# Reading a Minibinder Interface, Change by Change

The target is an endonuclease/exonuclease/phosphatase family metal-dependent hydrolase from Bacillaceae.

Target sequence: MKVSVMTFNIHHGRGTDRRLDLNRIAEMIRKSNADLIGLNEVDRFFSKRSMYRDQISWLAEQLQMEYAFSPSITLKSKNSETARQYGNALLSKFKILKNKSTHIHSSSKFREGRSILETVIEIDSQPLQVLVTHISFNPSSRRKQIQHILKFVELNPLPTVVMGDWNMNPGSKSWRTVAKIMHDVWNISGEDRGFTYPSYRPRKRLDYLFISEDIKVIDTEVVDFMPEASDHLPVLAKLELSTL

Starting binder sequence: MDEIVILLRLEDFLKYLVFNNPNITKEEMKKEAKKFLKKQGVSEKEQKVFLEYVESFWDFFVGN

Folding the sequences together gives this model.
Amino acid sequence: MKVSVMTFNIHHGRGTDRRLDLNRIAEMIRKSNADLIGLNEVDRFFSKRSMYRDQISWLAEQLQMEYAFSPSITLKSKNSETARQYGNALLSKFKILKNKSTHIHSSSKFREGRSILETVIEIDSQPLQVLVTHISFNPSSRRKQIQHILKFVELNPLPTVVMGDWNMNPGSKSWRTVAKIMHDVWNISGEDRGFTYPSYRPRKRLDYLFISEDIKVIDTEVVDFMPEASDHLPVLAKLELSTL
Amino acid sequence: MDEIVILLRLEDFLKYLVFNNPNITKEEMKKEAKKFLKKQGVSEKEQKVFLEYVESFWDFFVGN
């Protein structure tokens, strides 16, 4: 059973040309034929920077997909009952069976808003766990995020994909910690360095898909045909799930 | 202004600095970050927490 999965930090829809244009994000997703898309830096009514738009709802409508959203930051609006939110999202061609947002507590120094989107997707009557994360630079928050993800995977022995902007280098301590439990898709099938950032002159691999051992990698690529769409490039992986 | 919003703006600013100044030093980055935070209305006392974040950003994003 084959499924295409993409991770894409969309920078609240603002490209390297400083233009806010969600059509470019939708086009990159559509032309890639991805089935599941993990998104980072998604705004829902958040601020003027994204014109107070509901980005995930609009993308889901344009792509005719279901969605889930995990707010990392929630702010109160003075003139509306609609919350102003920023966070992680999933777009899915498949039915989303479960959808949970876990907020990771940082140290007392910061009220840093990081969350993990935890979903279960139904593909041909088989469950797939799909997590979307955006890893902090703050050491305490970073450790807690990684510990939560790995504990979740160990306690829930289903096929699992964890994807997002990990803000780490390949082979770093954080990478090695995750790699003990899960497999880096790029490390299995990538043919080059897999740089995703900055999109117009890629020099760092910050965006990763990690998979459980029961998932196979068919192919992977960095999607680079429209580098102006965001300051990150998407990573696309074609995966094969075990038949049960 | 909410501390989290300032942090998001700071992160964007730091990424901008690195790409436009590839030879920037840690001390130069801290100096530019202090100027940025002052423009955001962050007092010198309040800056300490954000400058700790700048240190972490440097270690993971720029340094070894």

All structures and outcomes here are computed, not measured: the effect of each change is inferred from how a structure prediction model scores the interface.

## Helix 3 against Phe110 and Phe137

What happens when an aromatic side chain near the end of the binder's helix 3 becomes a polar one? The change is F60Q. In the starting design, the current lead, Phe60 rests against the target's Phe137 and Arg142.

Result: The mutant ranks about level with the current lead, which stays as it was. Gln60 still lies against Phe137 and Arg142 and adds a hydrogen bond to Arg142. Perhaps that polar contact makes up for the lost aromatic ring. Elsewhere, the binder's Lys15 now also reaches the target's Phe137.

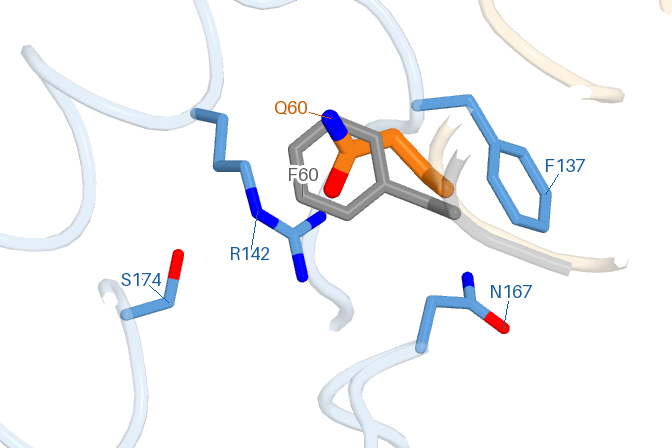
Close-up of F60Q, with the old side chain in gray, the new one in orange and the target's residues, including Phe137 and Arg142, in blue. Here and below, any dashes link polar atoms that lie close in one sampled model; the description keeps to bonds found in a majority of the models.

What does one extra carbon do at the start of the contact surface on helix 3? The change is V49I. Val49 of the binder sits against the target's Phe110.

Result: The modelled interaction is essentially unchanged, and the current lead is kept. Ile49 keeps Phe110 and adds contact with the target's Lys109, while the binder's Lys15 gains Phe137. Valine and isoleucine are both greasy and similar in size, which probably explains the small effect.

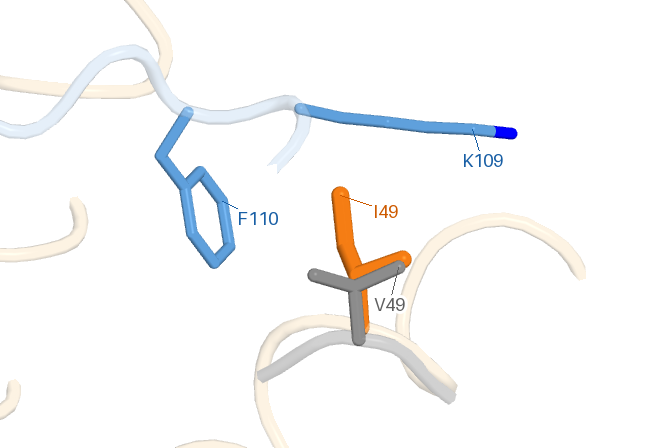
Close-up of V49I beside the target's Lys109 and Phe110.

## Helix 1 at position 9

How does the model respond when a charged residue in the binder's helix 1 becomes aromatic? The change is R9F. Arg9 makes no lasting contact with the target in the current lead.

Result: The mutant ranks far higher and becomes the current lead. Phe9 now lies against the target's Arg49, the binder's Tyr53 gains a hydrogen bond to Glu112, and Lys15 gains contact with Phe137. A likely reason is that the change removes a positive charge close to the positively charged Arg49 and offers it a flat ring instead.

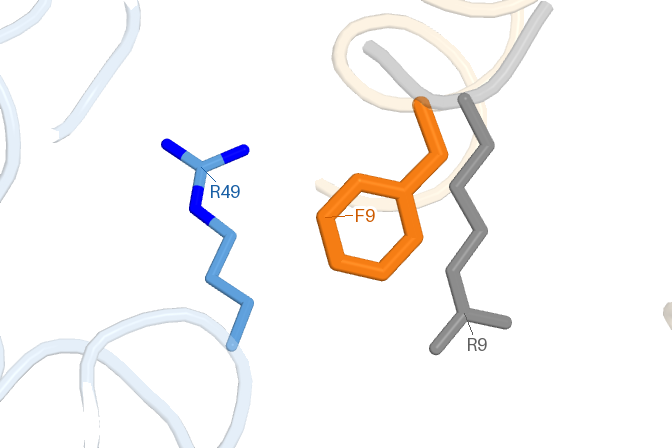
Close-up of R9F beside the target's Arg49.

What if position 9 carries a lysine? The change is F9K, made on the new lead, where Phe9 lies against the target's Arg49.

Result: The modelled interaction gets much weaker, so Phe9 stays. Lys9 has no lasting contact with the target. The binder's Val5 also loses Leu75, and Tyr53 loses its hydrogen bond to Glu112. Like charges repel, so a lysine near Arg49 is probably a poor match, in keeping with the arginine that stood here before.

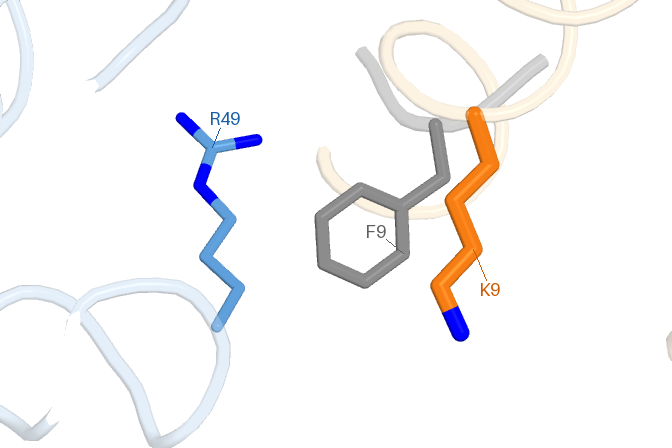
Close-up of F9K beside the target's Arg49.

## The two ends of helix 1

What do three changes do together, two near the start of helix 1 and one near its end? They are D2N, I4E and F19Q. Asp2, in the loop before the helix, forms a salt bridge with the target's Arg111. Ile4 touches Ile73, Glu112 and Gly113, and Phe19 touches Thr16 and Pro198.

Result: The mutant ranks higher, by a clear but not large margin, and all three changes are carried forward. Asn2 now rests on Leu75, Glu4 on Ile73 and Arg111, and Gln19 only grazes Thr16. The binder's Phe60 gains Asn167, Met168 and a hydrogen bond from its backbone to Lys204. Lys15 loses Phe137 and a salt bridge with Asp165, while Glu11 is no longer crowded by the like-charged Glu112. Glu4 may suit the positive Arg111, but the three changes are not separated, so none can take the credit.

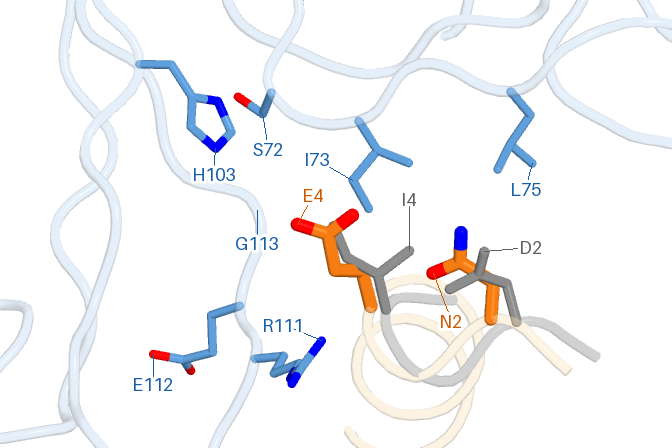
Close-up of I4E and D2N near target residues including Ile73, Leu75 and Arg111.

## Across both helices

How does the interface take three new aromatic side chains at once? The changes are L8W in helix 1, with S56F and F60H in helix 3. Leu8 sits among the target's Phe46, Ile73 and Tyr86. Ser56 touches Phe137. Phe60 touches Phe137, Asn167, Met168 and Leu206, and its backbone bonds to Lys204.

Result: The mutant ranks far lower and is set aside. The model does not settle on a trustworthy placement, so the new contacts cannot be read. Tryptophan is much bulkier than leucine and may not fit at position 8, but the combined test cannot say which change does the harm.

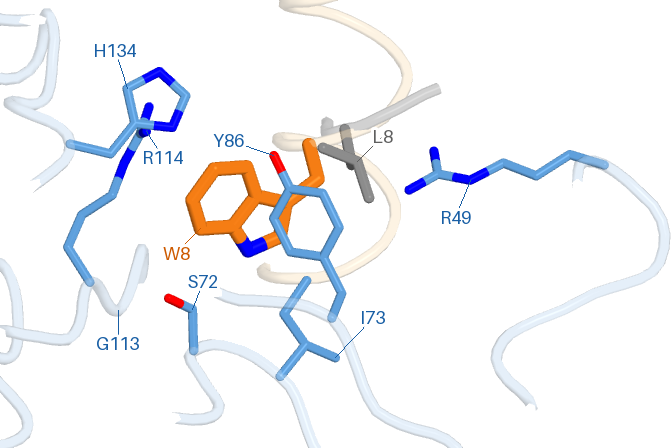
Close-up of L8W near target residues including Ile73 and Tyr86.

Does a slightly longer side chain matter at the binder's last residue? The change is N64Q. Asn64 lies in the loop after helix 3 and has no lasting contact with the target.

Result: There is next to no difference, and the current lead stands. Gln64 makes only light contact with the target's Asn169 and Lys204, probably too little to shift the prediction.

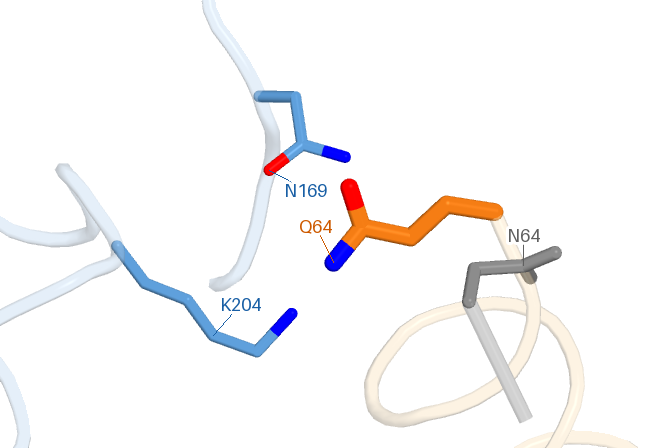
Close-up of N64Q near the target's Asn169 and Lys204.

## Helix 1 between Ile73 and Phe110

What follows when the leucine at position 8 is cut back to a single methyl group? The change is L8A, made alone. Leu8 lies against the target's Phe46, Ile73 and Tyr86.

Result: The predicted interaction weakens greatly, and Leu8 is kept. Ala8 just brushes Arg49 and Ile73. Two gains elsewhere, a salt bridge from the binder's Glu4 to Arg111 and contact between Phe50 and Phe110, do not rescue the mutant. Alanine is probably too small to fill the greasy space that leucine occupies.

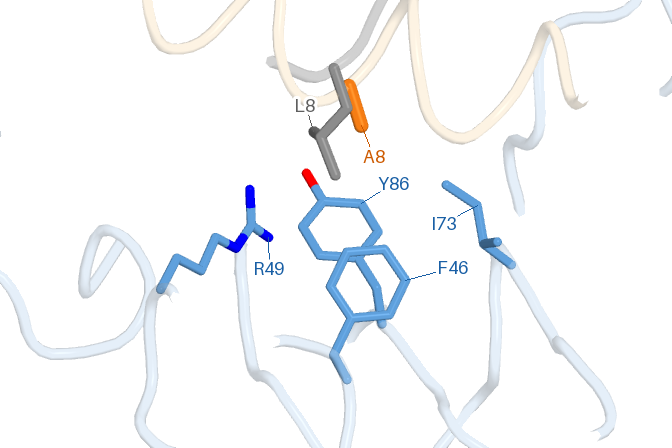
Close-up of L8A near the target's Phe46, Ile73 and Tyr86.

Does the shape of a greasy side chain matter one position earlier? The change is L7I. Leu7 touches the target's Phe110 and Glu112.

Result: The mutant ranks about the same, and the current lead does not change. Ile7 keeps both contacts. Elsewhere the gains and losses are mixed: Tyr53 gains a hydrogen bond to Glu112, Glu11 comes close to that same like-charged residue, and Phe60 loses its backbone bond to Lys204. Leucine and isoleucine have the same size and greasiness, which fits the flat result.

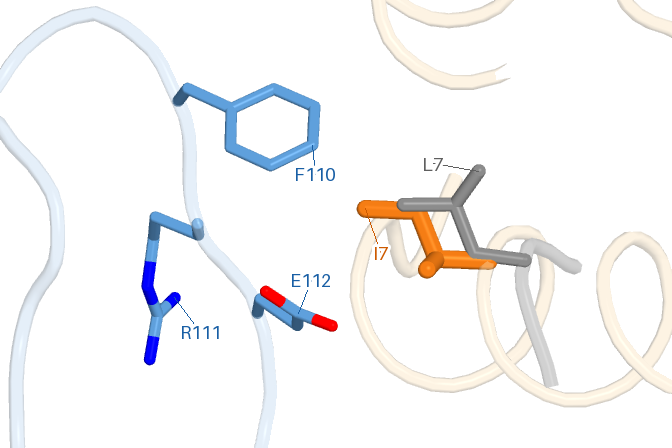
Close-up of L7I near the target's Phe110, Arg111 and Glu112.

## The aromatic row on helix 3

How much does the model care about the aromatic residues along helix 3? The changes are Y53F, F57E and F60L. Tyr53 touches the target's Phe110 and Phe137, and Phe57 touches Phe137. Phe60 covers Phe137, Asn167, Met168 and Leu206, with a backbone bond to Lys204.

Result: The mutant ranks far lower, and none of the changes is kept. Phe53 holds only Phe110, Glu57 still lies against Phe137, and Leu60 touches Phe137 and Tyr197 without the backbone bond. The binder's Phe50 gains Phe110, while Phe61 loses Tyr197. Glu57 places a charge against an aromatic ring, a plausible cost, though its share of the drop is unknown.

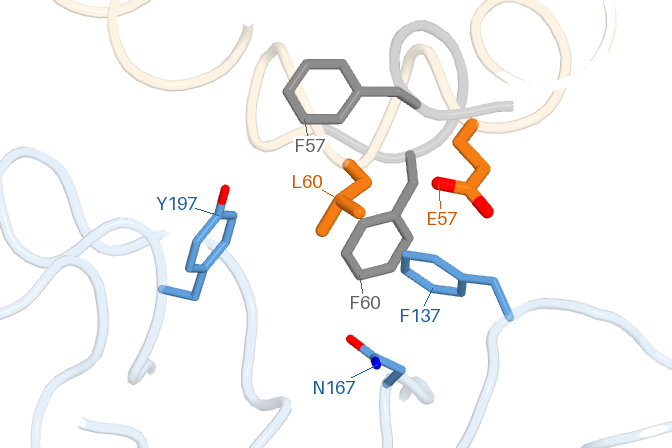
Close-up of F60L and F57E near the target's Phe137, Asn167 and Tyr197, with the old binder laid onto the new pose.

What does a greasy side chain do in place of the small polar one at position 56? The change is S56I. Ser56, in helix 3, touches the target's Phe137.

Result: The modelled interaction gets clearly stronger, and S56I joins the current lead. Ile56 reaches Phe110, Phe137 and Asn138. The binder's Tyr53 gains contact and a hydrogen bond with Glu112, and the Glu3 side chain bonds to the backbone of Arg111. Isoleucine's larger nonpolar surface probably suits the two target phenylalanines better than serine does.

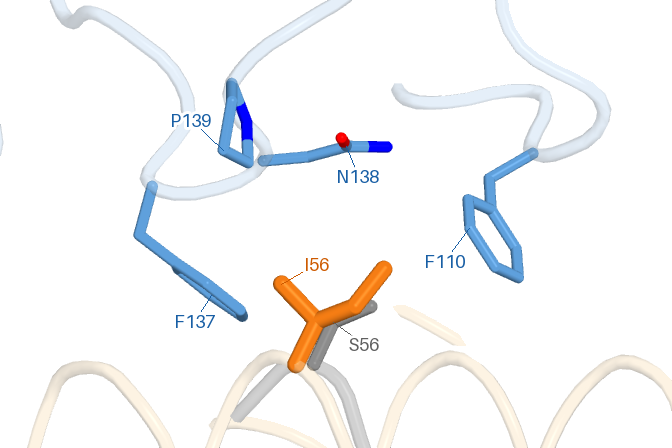
Close-up of S56I near the target's Phe110, Phe137, Asn138 and Pro139.

## Greasy and polar contacts on both helices

Does a longer side chain help or hurt near the start of helix 1? The change is V5I. Val5 rests against the target's Leu75.

Result: The two designs rank side by side, so Val5 stays. Ile5 keeps Leu75 and adds Phe46. The contacts do not explain why this brings no gain.

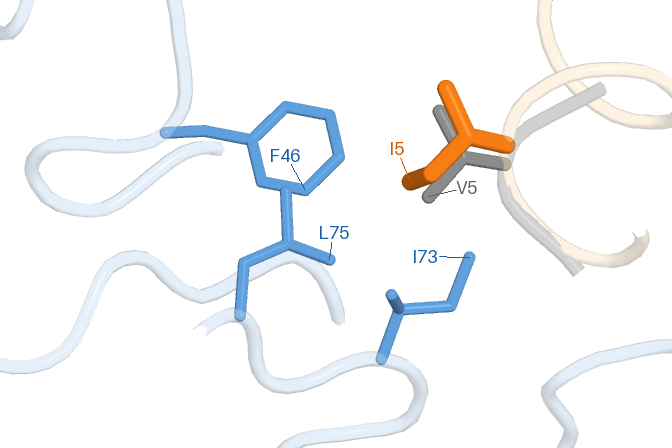
Close-up of V5I near the target's Phe46, Ile73 and Leu75.

What happens when three side chains are shortened together? The changes are L7V and K15S in helix 1 and I56V in helix 3. Leu7 touches the target's Phe110 and Glu112, Lys15 touches Tyr197, and Ile56 touches Phe110, Phe137 and Asn138.

Result: The mutant falls far below the current lead, which is kept. Val7 only skims Arg111 and Glu112, and Ser15 only skims Tyr197 and Asp231, whereas Val56 keeps all three of its contacts. Glu4 gains Glu112, but the hydrogen bonds of Glu3 and Tyr53 disappear. Lost reach at positions 7 and 15 is a reasonable suspect, though the changes are not tested apart.

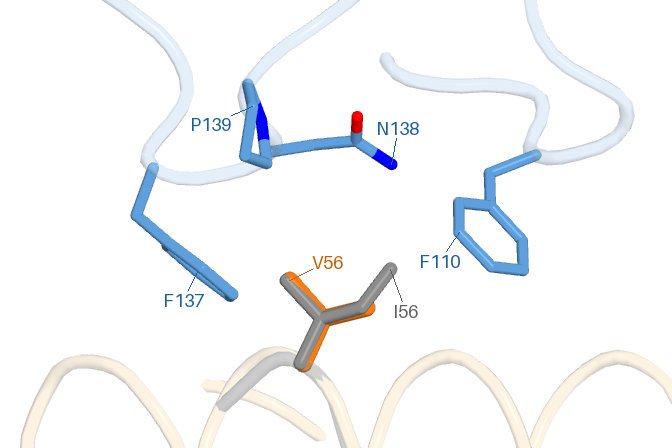
Close-up of I56V near the target's Phe110, Phe137, Asn138 and Pro139.

How do three substitutions spread over both helices fare? The changes are Y16H, E52M and F60W. Tyr16, in helix 1, lies against the target's Arg18. Glu52, in helix 3, forms a salt bridge with Lys109 and touches Phe110. Phe60 has the same broad contacts as before, including its backbone bond to Lys204.

Result: The predicted interaction is much weaker, and the current lead stays. His16 and Trp60 are left with faint contacts, the first to Arg18 and the second to Phe137 and Arg142. Met52 keeps Phe110 but has no charge to pair with Lys109, which may be part of the cost. Glu11 gains a salt bridge with Arg114, while Lys15 loses Tyr197 and Gln19 loses both Thr16 and Tyr200. No single change can be blamed.

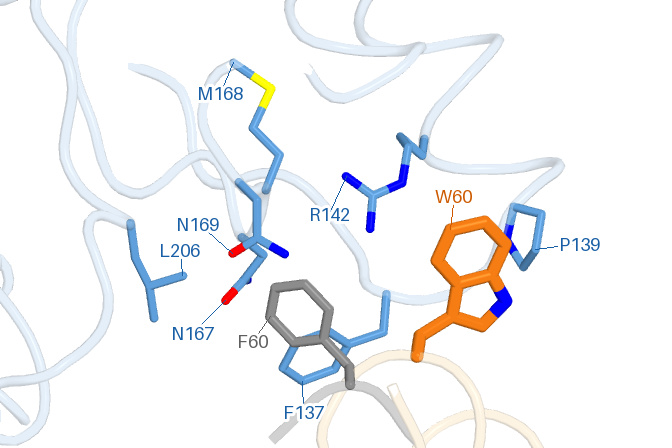
Close-up of F60W near target residues including Phe137, Arg142 and Met168.

## Helix 1, off the contact face and at its far end

Does a change matter at a position that does not meet the target? The change is I6V. Ile6 is in helix 1 and has no lasting contact with the target.

Result: The ranking hardly moves, and Ile6 is kept. Val6 makes no lasting contact either, although its neighbour Leu7 picks up Arg111. A mild change away from the interface would be expected to have little effect.

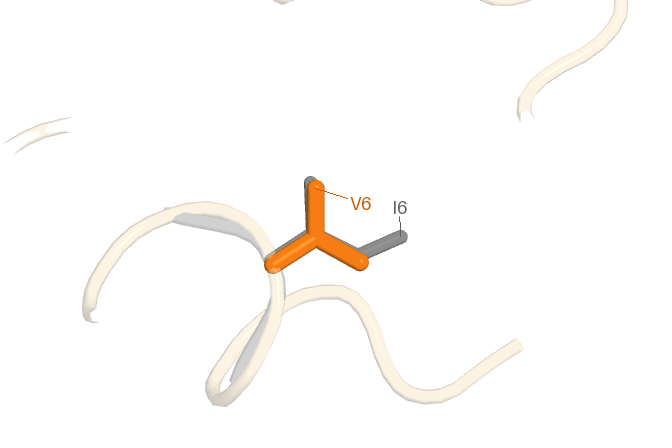
Close-up of I6V, where no target residue is close enough to be drawn.

What does proline do near the end of helix 1? The change is Q19P. The Gln19 side chain bonds to the backbone of the target's Thr16, and the residue also lies against Tyr200.

Result: The mutant ranks lower, a plain loss rather than a large one, and Gln19 stays. Pro19 still touches Tyr200, but the bond to Thr16 is gone, as is Glu3's bond to the backbone of Arg111. Proline's side chain cannot form hydrogen bonds, which probably accounts for part of the drop.

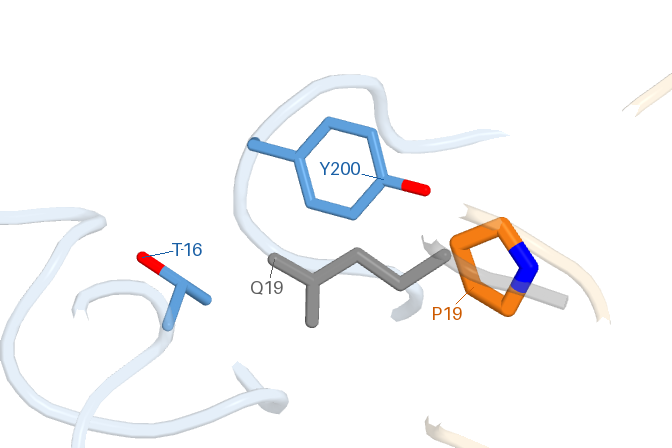
Close-up of Q19P near the target's Thr16 and Tyr200.

## The whole interface

The best design overall is the lead that S56I created. It carries D2N, I4E, R9F, F19Q and S56I, and is predicted to be far better than the start.

Final binder sequence: MNEEVILLFLEDFLKYLVQNNPNITKEEMKKEAKKFLKKQGVSEKEQKVFLEYVEIFWDFFVGN

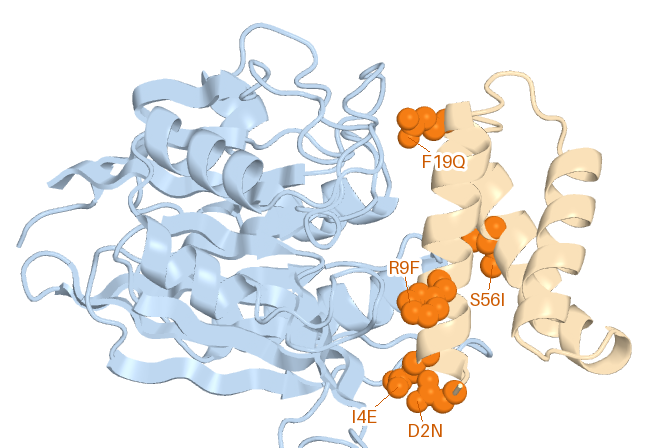
The whole final complex, with the target in pale blue, the binder in pale orange and the side chains that differ from the start as orange spheres.

## What this target wants from a binder

The predictions favor two helices that set greasy and aromatic side chains against the target, with polar contacts around them.

On helix 1, position 8 calls for a leucine-sized greasy residue among Phe46, Ile73 and Tyr86. Alanine is too small, and tryptophan is doubtful, having been tried only in a group. Position 9 favors phenylalanine beside Arg49; arginine and lysine both do far worse. Position 7 accepts leucine or isoleucine, and position 5 accepts valine or isoleucine. At position 19, glutamine is preferred to proline.

On helix 3, position 56 favors isoleucine over serine, against Phe110 and Phe137, and position 49 takes valine or isoleucine. Tyr53, Phe57 and Phe60 cover much of the Phe110 and Phe137 surface. Keeping them is the cautious choice, but their replacements failed only in groups, and glutamine at 60 held level in the starting design.

Charge deserves care. Glu52 pairs with Lys109, and Glu4 lies near Arg111, though neither has been tested alone. The clearest things to avoid are a positive charge at position 9, a cut-back side chain at position 8 and a proline at position 19.